# Side-chain chemistry at a minibinder interface with SigH

The site on the ECF RNA polymerase sigma factor SigH, from Bacillota, posed a mixed chemical problem: helical leucines and histidines lay among charged side chains and exposed loop backbone. An 87-residue minibinder had to cover the nonpolar surface while accommodating the polar groups around it. Every structure and outcome described here was computed, and none was measured.

Target sequence: MDDIQYTERALGCERRLYRVAIALLRSDADAADAIQEAVFKGWMHREALRDGERFEAWLMRILVNECRNIQRKWKGRPEPLNEQIVSAQGAPDPALQDAIRRLPERLRLPLLLHHLEGYSLREISSILKIPETTAKSRLYQARSALRQALSPEVGR

Starting binder: MSPKERREKRRRTLLGQLRMNTSWYKEKKARYDKAKEKLDAMSPDDPGYKSVERKLAKLEEQMAELSEEIAEVNAELAEIEEEDAAD

The predicted pose of the binder on its target:
């Protein structure tokens, strides 16, 4: 795959990459950095793309790894405060956003990939390198946690 | 747990699910409306026209699935309301 072909395919994914990155990182600057690094690493490793593997899912896997790298760097720093960038897109429910934020990452990633971007269980399995049964179980658990978080309190 | 208490717990769970599904439906609708506006401004011969068409079709499918789930939740809430009225 030459430079032009790679660039065109990577640009075709950019909006999906951004939606996932901003949901994980909640900072436009960090999301941009993660996408830049993922696209660069994808170029460097484009010959590792296996036959039959979709380019988009493969690049999304690289992006998820870059988002995790950035999140590890947060361990000595406060979380980003600029969450209005996330809320400015698609008129999201703040309570739902808070509930998603509180999910453990192992539940949050399958949820975002499925409900935000419409990936199948097979694609989620490939992106996260987990069995399809695990992806299904984590998605169920994530939905259950969100339903409970959004349920009205007893006696309100 | 009494029958009334079980109905109330089920009602709260269903209301949480309704809020969740409605929020995702609204997000998909906003993306759909934006993509529809873009497609309406394009010629069928434009590069990327079919790509936008595929995005619209996928969003429609996701919205239809959410709409069906919302309808199921509302039907179950209506059953609970009937059971409460019968008590």
């Amino acid at each position: 795959m030459d430079d032009i072909q790679y660039t065109e395919r990577a640009l075709g994914c950019e909006r999906r990459l951004y939606r996932v990155a901003i949901a994980l990182l909640r900072s436009d600057a960090d999301a941009a950095d993660a996408i830049q690094e993922a696209v660069f690493k994808g170029w460097m490793h484009r010959e590792a793309l296996r036959d039959g593997e979709r380019f988009e899912a493969w690049l999304m896997r690289i992006l998820v790894n870059e988002c995790r790298n950035i999140q590890r760097k947060w361990k000595g720093r406060p979380e980003p405060l600029n969450e209005q960038i996330v809320s400015a897109q698609g008129a999201p429910d703040p309570a739902l956003q808070d509930a998603i934020r509180r999910l453990p990452e192992r539940l949050r990633l399958p949820l975002l990939l499925h409900h935000l971007e419409g990936y199948s269980l097979r694609e989620i399995s490939s992106i996260l390198k987990i069995p399809e049964t695990t992806a299904k179980s984590r998605l169920y658990q994530a939905r259950s946690a969100l339903r409970q978080a959004l349920s009205p309190e007893v006696g309100r | 747990m009494s029958p009334k208490e079980r109905r109330e717990k089920r009602r709260r769970t269903l209301l949480g699910q309704l809020r969740m599904n409605t929020s995702w439906y609204k997000e998909k609708k906003a993306r759909y409306d934006k993509a529809k506006e873009k497609l309406d401004a394009m010629s069928p011969d434009d590069p990327g026209y079919k790509s936008v068409e595929r995005k619209l079709a996928k969003l429609e499918e996701q919205m239809a699935e959410l709409s069906e789930e919302i309808a199921e939740v509302n039907a179950e809430l209506a059953e609970i309301e009937e059971e409460d009225a019968a008590d």

The binder approached mainly through its first helix, with Arg12 near target Ser151, Met20 against Leu146 and Arg147, and Trp24 against Leu111 and His115. Each trial was made from, and compared with, the working design, the best obtained up to that point. Mutated residues always belong to the binder.

## The first helix and the Ser151 loop

Trial 1 put isoleucine in place of Leu15, aspartate in place of Gly16 and arginine in place of Glu27, and ranked far worse. Leu15 had rested on target Pro152, while Gly16 and Glu27 had only grazed the target. The variant could not be placed reliably, so its contacts offered no explanation.

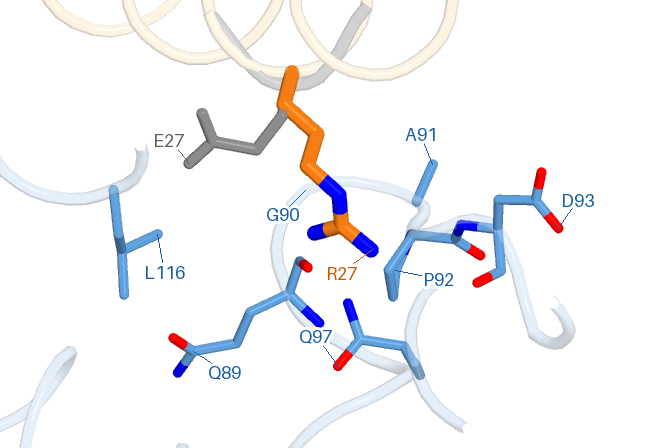
Arginine in place of Glu27 near target Gly90 and Leu116, overlaid on the earlier pose, with the old side chain gray, the new one orange and target residues blue. Each close-up shows one of several predicted models, with close polar atoms joined by dashes; the discussion ignores those that don't recur across predictions.

Trial 2 combined isoleucine in place of Leu15, phenylalanine in place of Gln17 and tryptophan in place of Arg19, for a large predicted loss. Again no dependable pose emerged. Gln17 had lain against target Arg147, and Arg19 had formed a salt bridge with target Asp93, which tryptophan cannot do. Isoleucine 15 was common to both trials but was never tested alone.

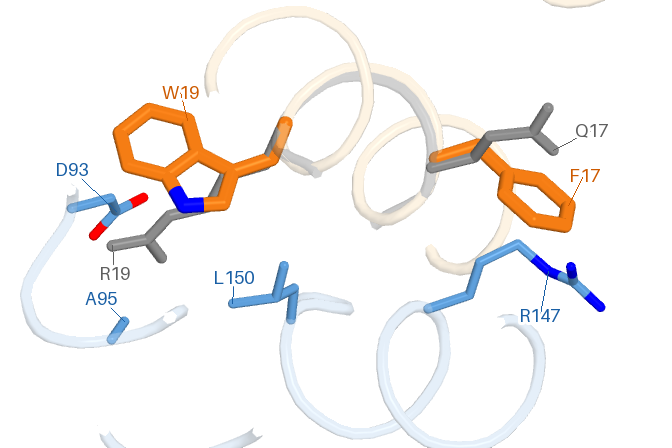
Tryptophan in place of Arg19 and phenylalanine in place of Gln17, overlaid on the earlier pose near target Asp93, Arg147 and Leu150.

In trial 3, valine in place of Gly16 and alanine in place of Lys28 were predicted to be deleterious. Valine met target Arg147 and Leu150, but binder Arg12 and Leu15 lost contact with Pro152, and Arg12 lost its hydrogen bond to Ser151, suggesting that the added bulk displaced this end of the helix. Alanine also gave up the lysine's hydrogen bonds to the target backbone at His115 and Leu116.

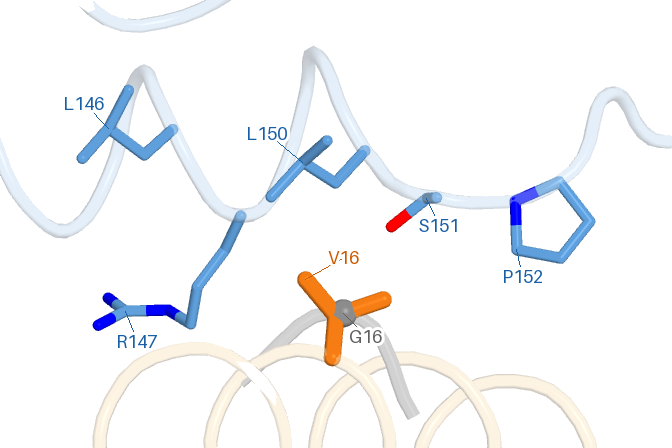
Valine in place of Gly16 beside target Arg147, Leu150 and Pro152.

Trial 4 introduced asparagine in place of Arg12, aspartate in place of Glu27, lysine in place of Ala30 and glutamine in place of Arg31, and ranked worse. Asparagine kept the backbone hydrogen bond to target Ser151 but no longer reached Val154. Glutamine lost the arginine's bond to the backbone of target Leu116, a plausible cost. Positions 27 and 30 made little contact in either form.

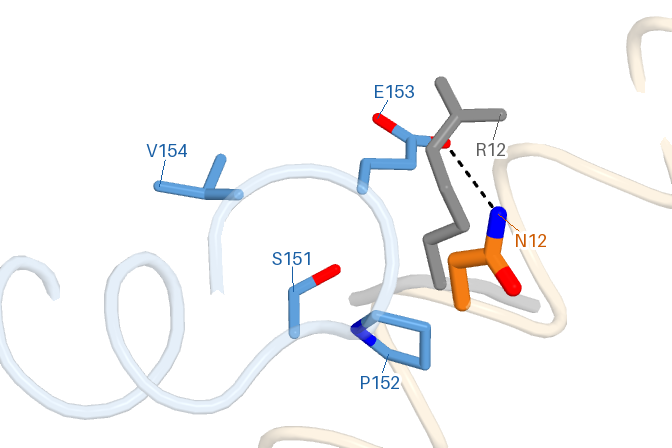
Asparagine in place of Arg12 beside target Ser151, Pro152 and Val154.

With isoleucine in place of Arg12 and alanine in place of Leu15, trial 5 was less likely to bind, by the model. Isoleucine retained target Ser151 and Val154 but left Pro152, which alanine still touched. The smaller side chains probably covered this loop less well.

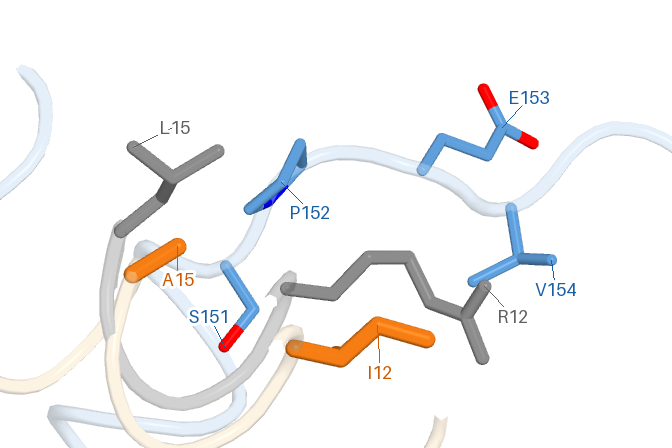
Isoleucine in place of Arg12 and alanine in place of Leu15 along the target loop from Ser151 to Val154.

## The nonpolar center and its rim

Trial 6 put aspartate in place of Thr13, phenylalanine in place of Trp24, asparagine in place of Glu27 and tyrosine in place of Leu39, and was predicted to be beneficial. Where tryptophan had met target Leu111 and His115, phenylalanine met Leu96, His115 and Leu116, suggesting that the smaller ring fitted better among the leucines. Asparagine settled against Leu116, and binder Arg31 gained a salt bridge to target Glu117. Asp13 only brushed the target and Tyr39 stayed clear of it. All four mutations entered the working design, with their individual contributions unresolved.

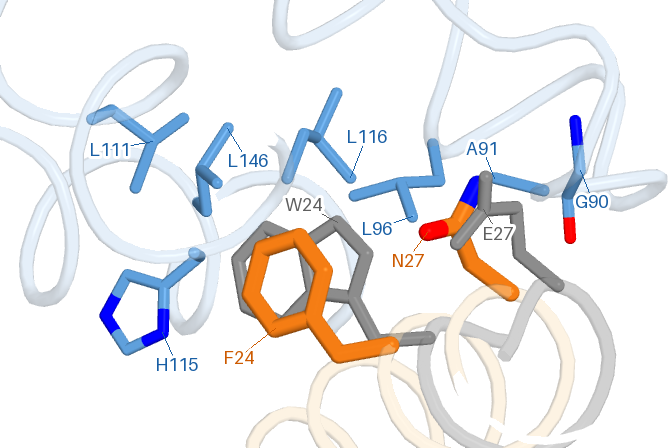
Phenylalanine in place of Trp24 and asparagine in place of Glu27 among target Leu96, Leu111, His115 and Leu116.

Methionine in place of Ser23 and tyrosine in place of Asn27 gave a predicted loss in trial 7. Both touched more of the target: methionine reached Asp93, Leu96 and Leu150, and tyrosine added Gly90 and Ala91. However, binder Arg19 lost its salt bridge to Asp93, perhaps crowded out by the methionine.

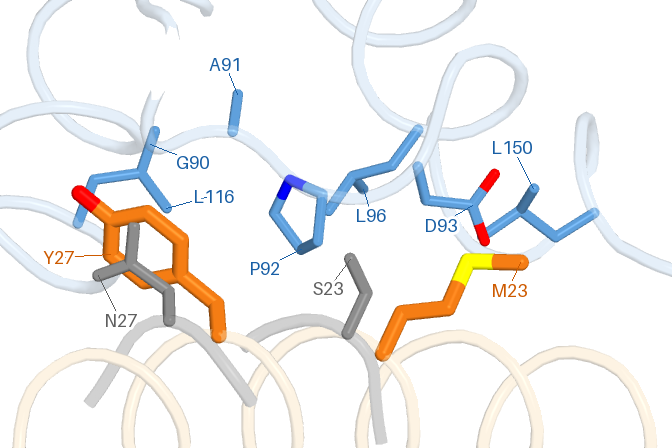
Tyrosine in place of Asn27 and methionine in place of Ser23 near target Gly90, Asp93, Leu96 and Leu116.

Trial 8, with asparagine in place of Arg12, serine in place of Asp13 and glycine in place of Met20, ranked far worse. Asparagine preserved the loop contacts, and position 13 remained marginal. Methionine had spanned target Arg143, Leu146, Arg147 and Leu150, whereas glycine scarcely met the surface. Lost nonpolar packing was the likeliest cause, and glycine may also have weakened the helix.

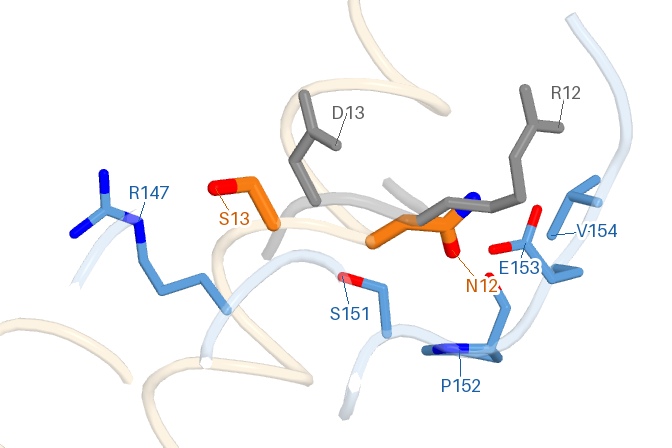
Asparagine in place of Arg12 and serine in place of Asp13 near target Arg147, Ser151 and Pro152.

In trial 9, alanine in place of Lys9 and glycine in place of Ser23 were predicted to be helpful, and both were carried forward. Position 9 had no lasting target contact. Serine had skimmed target Pro92, Asp93 and Leu96, and glycine skimmed only Leu96. The contacts did not explain the gain, although it agreed with trial 7 in suggesting limited room at position 23.

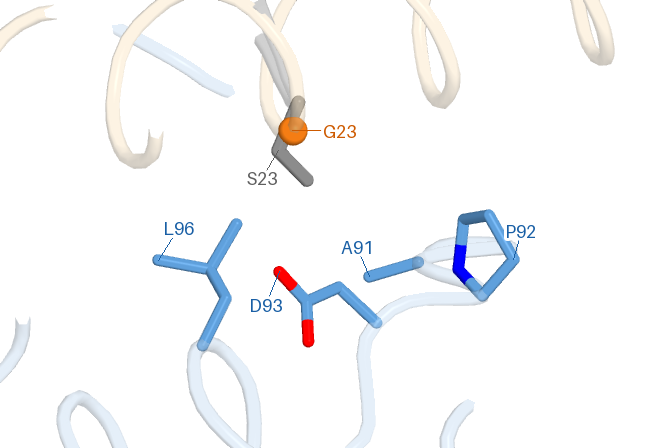
Glycine in place of Ser23 opposite target Pro92, Asp93 and Leu96.

## The backbone around His115 and Leu116

Trial 10 placed tyrosine in place of Arg12, histidine in place of Asn27 and isoleucine in place of Arg31, and was predicted to be harmful. Each mutation removed a hydrogen bond involving target backbone, at Ser151, Gly90 and Leu116 respectively. Isoleucine also lost the salt bridge to Glu117. Tyrosine and histidine still lay against the target, but that apparently did not compensate.

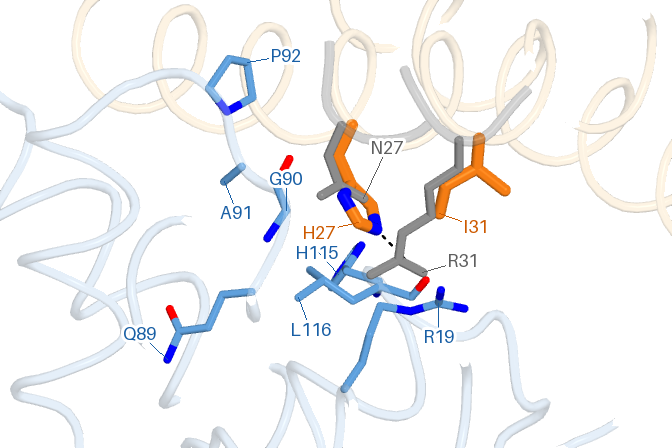
Histidine in place of Asn27 and isoleucine in place of Arg31 near target Arg19, Gly90 and Leu116.

Valine in place of Asn21, lysine in place of Arg31 and alanine in place of Glu81 produced a predicted gain in trial 11, and all joined the working design. Lysine kept the hydrogen bond to the backbone of target Leu116, though it lost the Glu117 salt bridge and still sat near the like charge of target Arg19. Valine, like asparagine, only grazed target Arg143, and position 81 lay off the interface. No new contact accounted for the improvement.

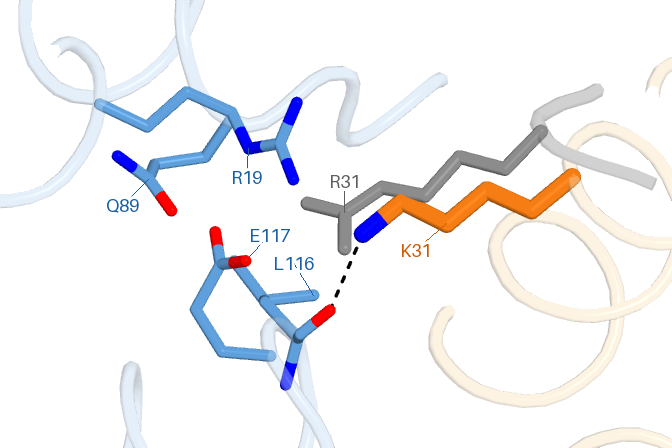
Lysine in place of Arg31 near target Arg19, Leu116 and Glu117.

Trial 12 used valine in place of Glu8, methionine in place of Lys28 and alanine in place of Glu69, and was much less likely to bind, by the model. Methionine touched target His115 but could not donate the lysine's hydrogen bond to its backbone. Alanine, on the second helix, abolished a salt bridge to target Arg143. Either loss may have mattered, even though binder Lys31 gained a bridge to Glu117. Position 8 stayed out of contact.

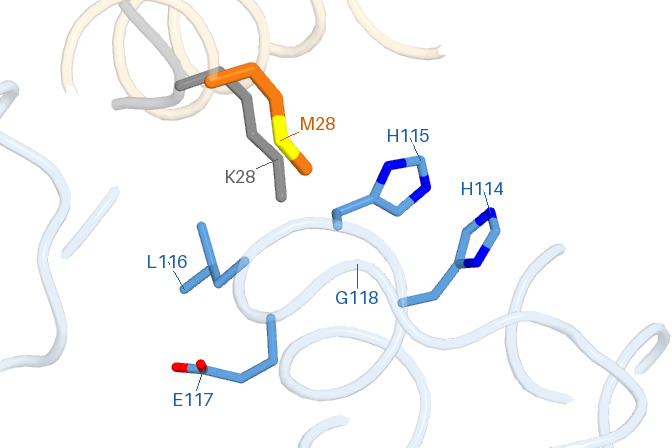
Methionine in place of Lys28 beside target His115 and Leu116.

## The binder's loop and second helix

In trial 13, lysine in place of Pro47, glutamine in place of Glu53 and aspartate in place of Glu61 were predicted to be neutral and were not retained. The loop lysine formed a new salt bridge with target Glu8, while the other positions stayed clear of the target. Exposed ion pairs often contribute little because water competes for both charges.

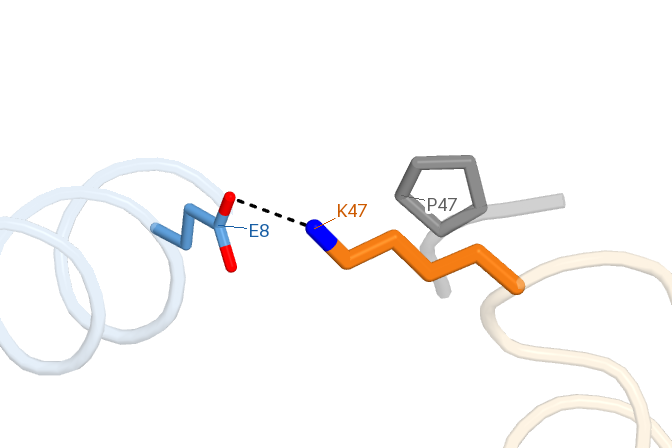
Lysine in place of Pro47 with target Glu8.

Trial 14 brought lysine in place of Arg11, glutamate in place of Arg12, histidine in place of Asn27 and glutamine in place of Glu69, and ranked far worse. Glu12 lost the Ser151 hydrogen bond and lay beside target Glu153, where repulsion was likely. Histidine again lost the bond to Gly90, and glutamine reduced the Arg143 salt bridge to a hydrogen bond. Position 11 had no steady partner.

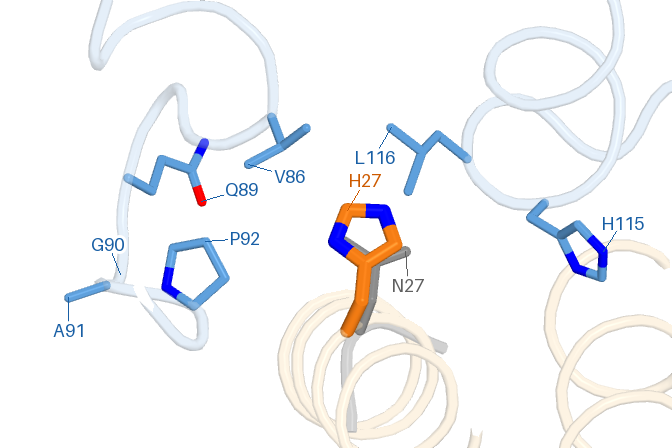
Histidine in place of Asn27 near target Gly90 and Leu116.

Alanine in place of Glu37 and lysine in place of Pro47 were predicted to be harmless in trial 15, leaving the working design unchanged. Position 37 did not engage the target, and the bridge to target Glu8 reappeared, again without evident benefit.

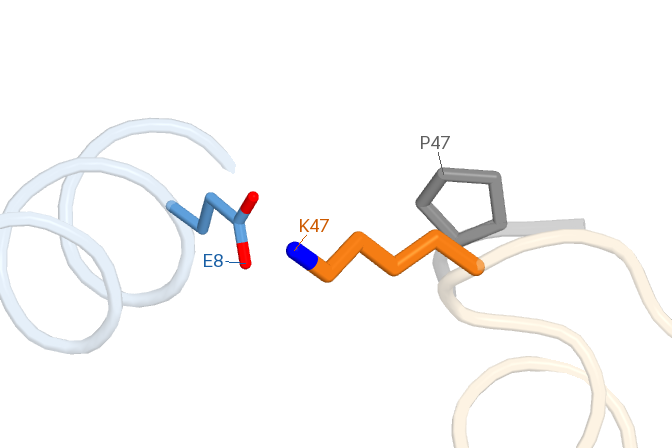
Lysine in place of Pro47 opposite target Glu8.

Trial 16, with serine in place of Arg12, lysine in place of Gln17 and proline in place of Glu69, gave a large predicted loss. The binder adopted a different pose. Position 12 left the target, Lys17 met target Asp3 and Ile4 instead of Arg147, and Pro69 met Trp43 instead of Arg143. Lysine may have been repelled by Arg147, and proline may have distorted the second helix.

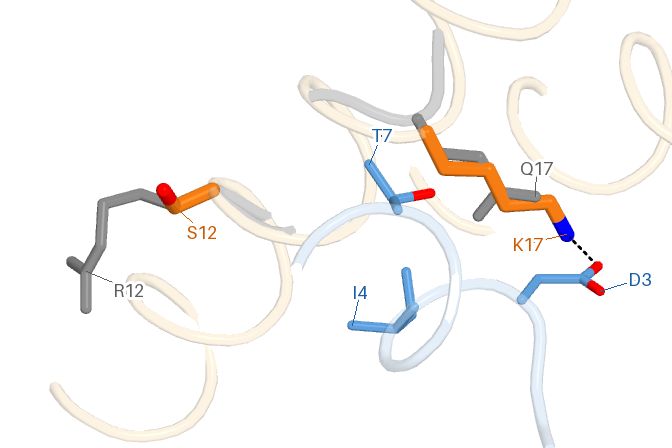
Lysine in place of Gln17 and serine in place of Arg12 near target Asp3, Ile4 and Thr7, with the old binder overlaid on the new pose.

## The interface as a whole

The best design was that of trial 11, which included the mutations of trials 6 and 9. It ranked far better than the start, and its interface was predicted with confidence.

Final binder: MSPKERREARRRDLLGQLRMVTGFYKNKKAKYDKAKEKYDAMSPDDPGYKSVERKLAKLEEQMAELSEEIAEVNAELAEIAEEDAAD

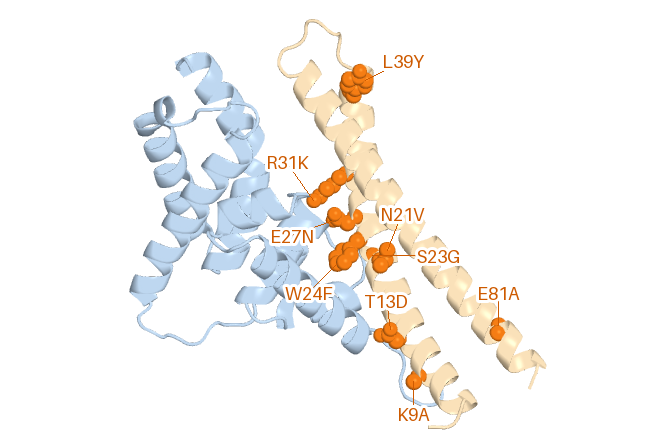
The final complex, with the target pale blue, the binder pale orange and side chains that differ from the start as orange spheres.

The predictions favored a nonpolar center on the binder's first helix: Met20 against target Leu146 and Arg147, and Phe24 among Leu96, Leu111, His115 and Leu116. Beside it they favored glycine at positions 16 and 23. Hydrogen bonds to target backbone surrounded this center, from Arg12 to Ser151, Asn27 to Gly90, Lys28 to His115, and lysine or arginine at 31 to Leu116. Leu15 and Gln17 covered target Pro152 and Arg147, while binder Asp13, Arg19 and Glu69 paired with target Arg147, Asp93 and Arg143.

Since mutations always came in groups, these preferences remain inferences. The predictions argued against replacing Arg12 or Glu69, stripping the side chain from Met20, adding bulk at 16, 23 or 27, and putting nonpolar residues at 28 or 31. A peripheral salt bridge from position 47 brought no predicted advantage.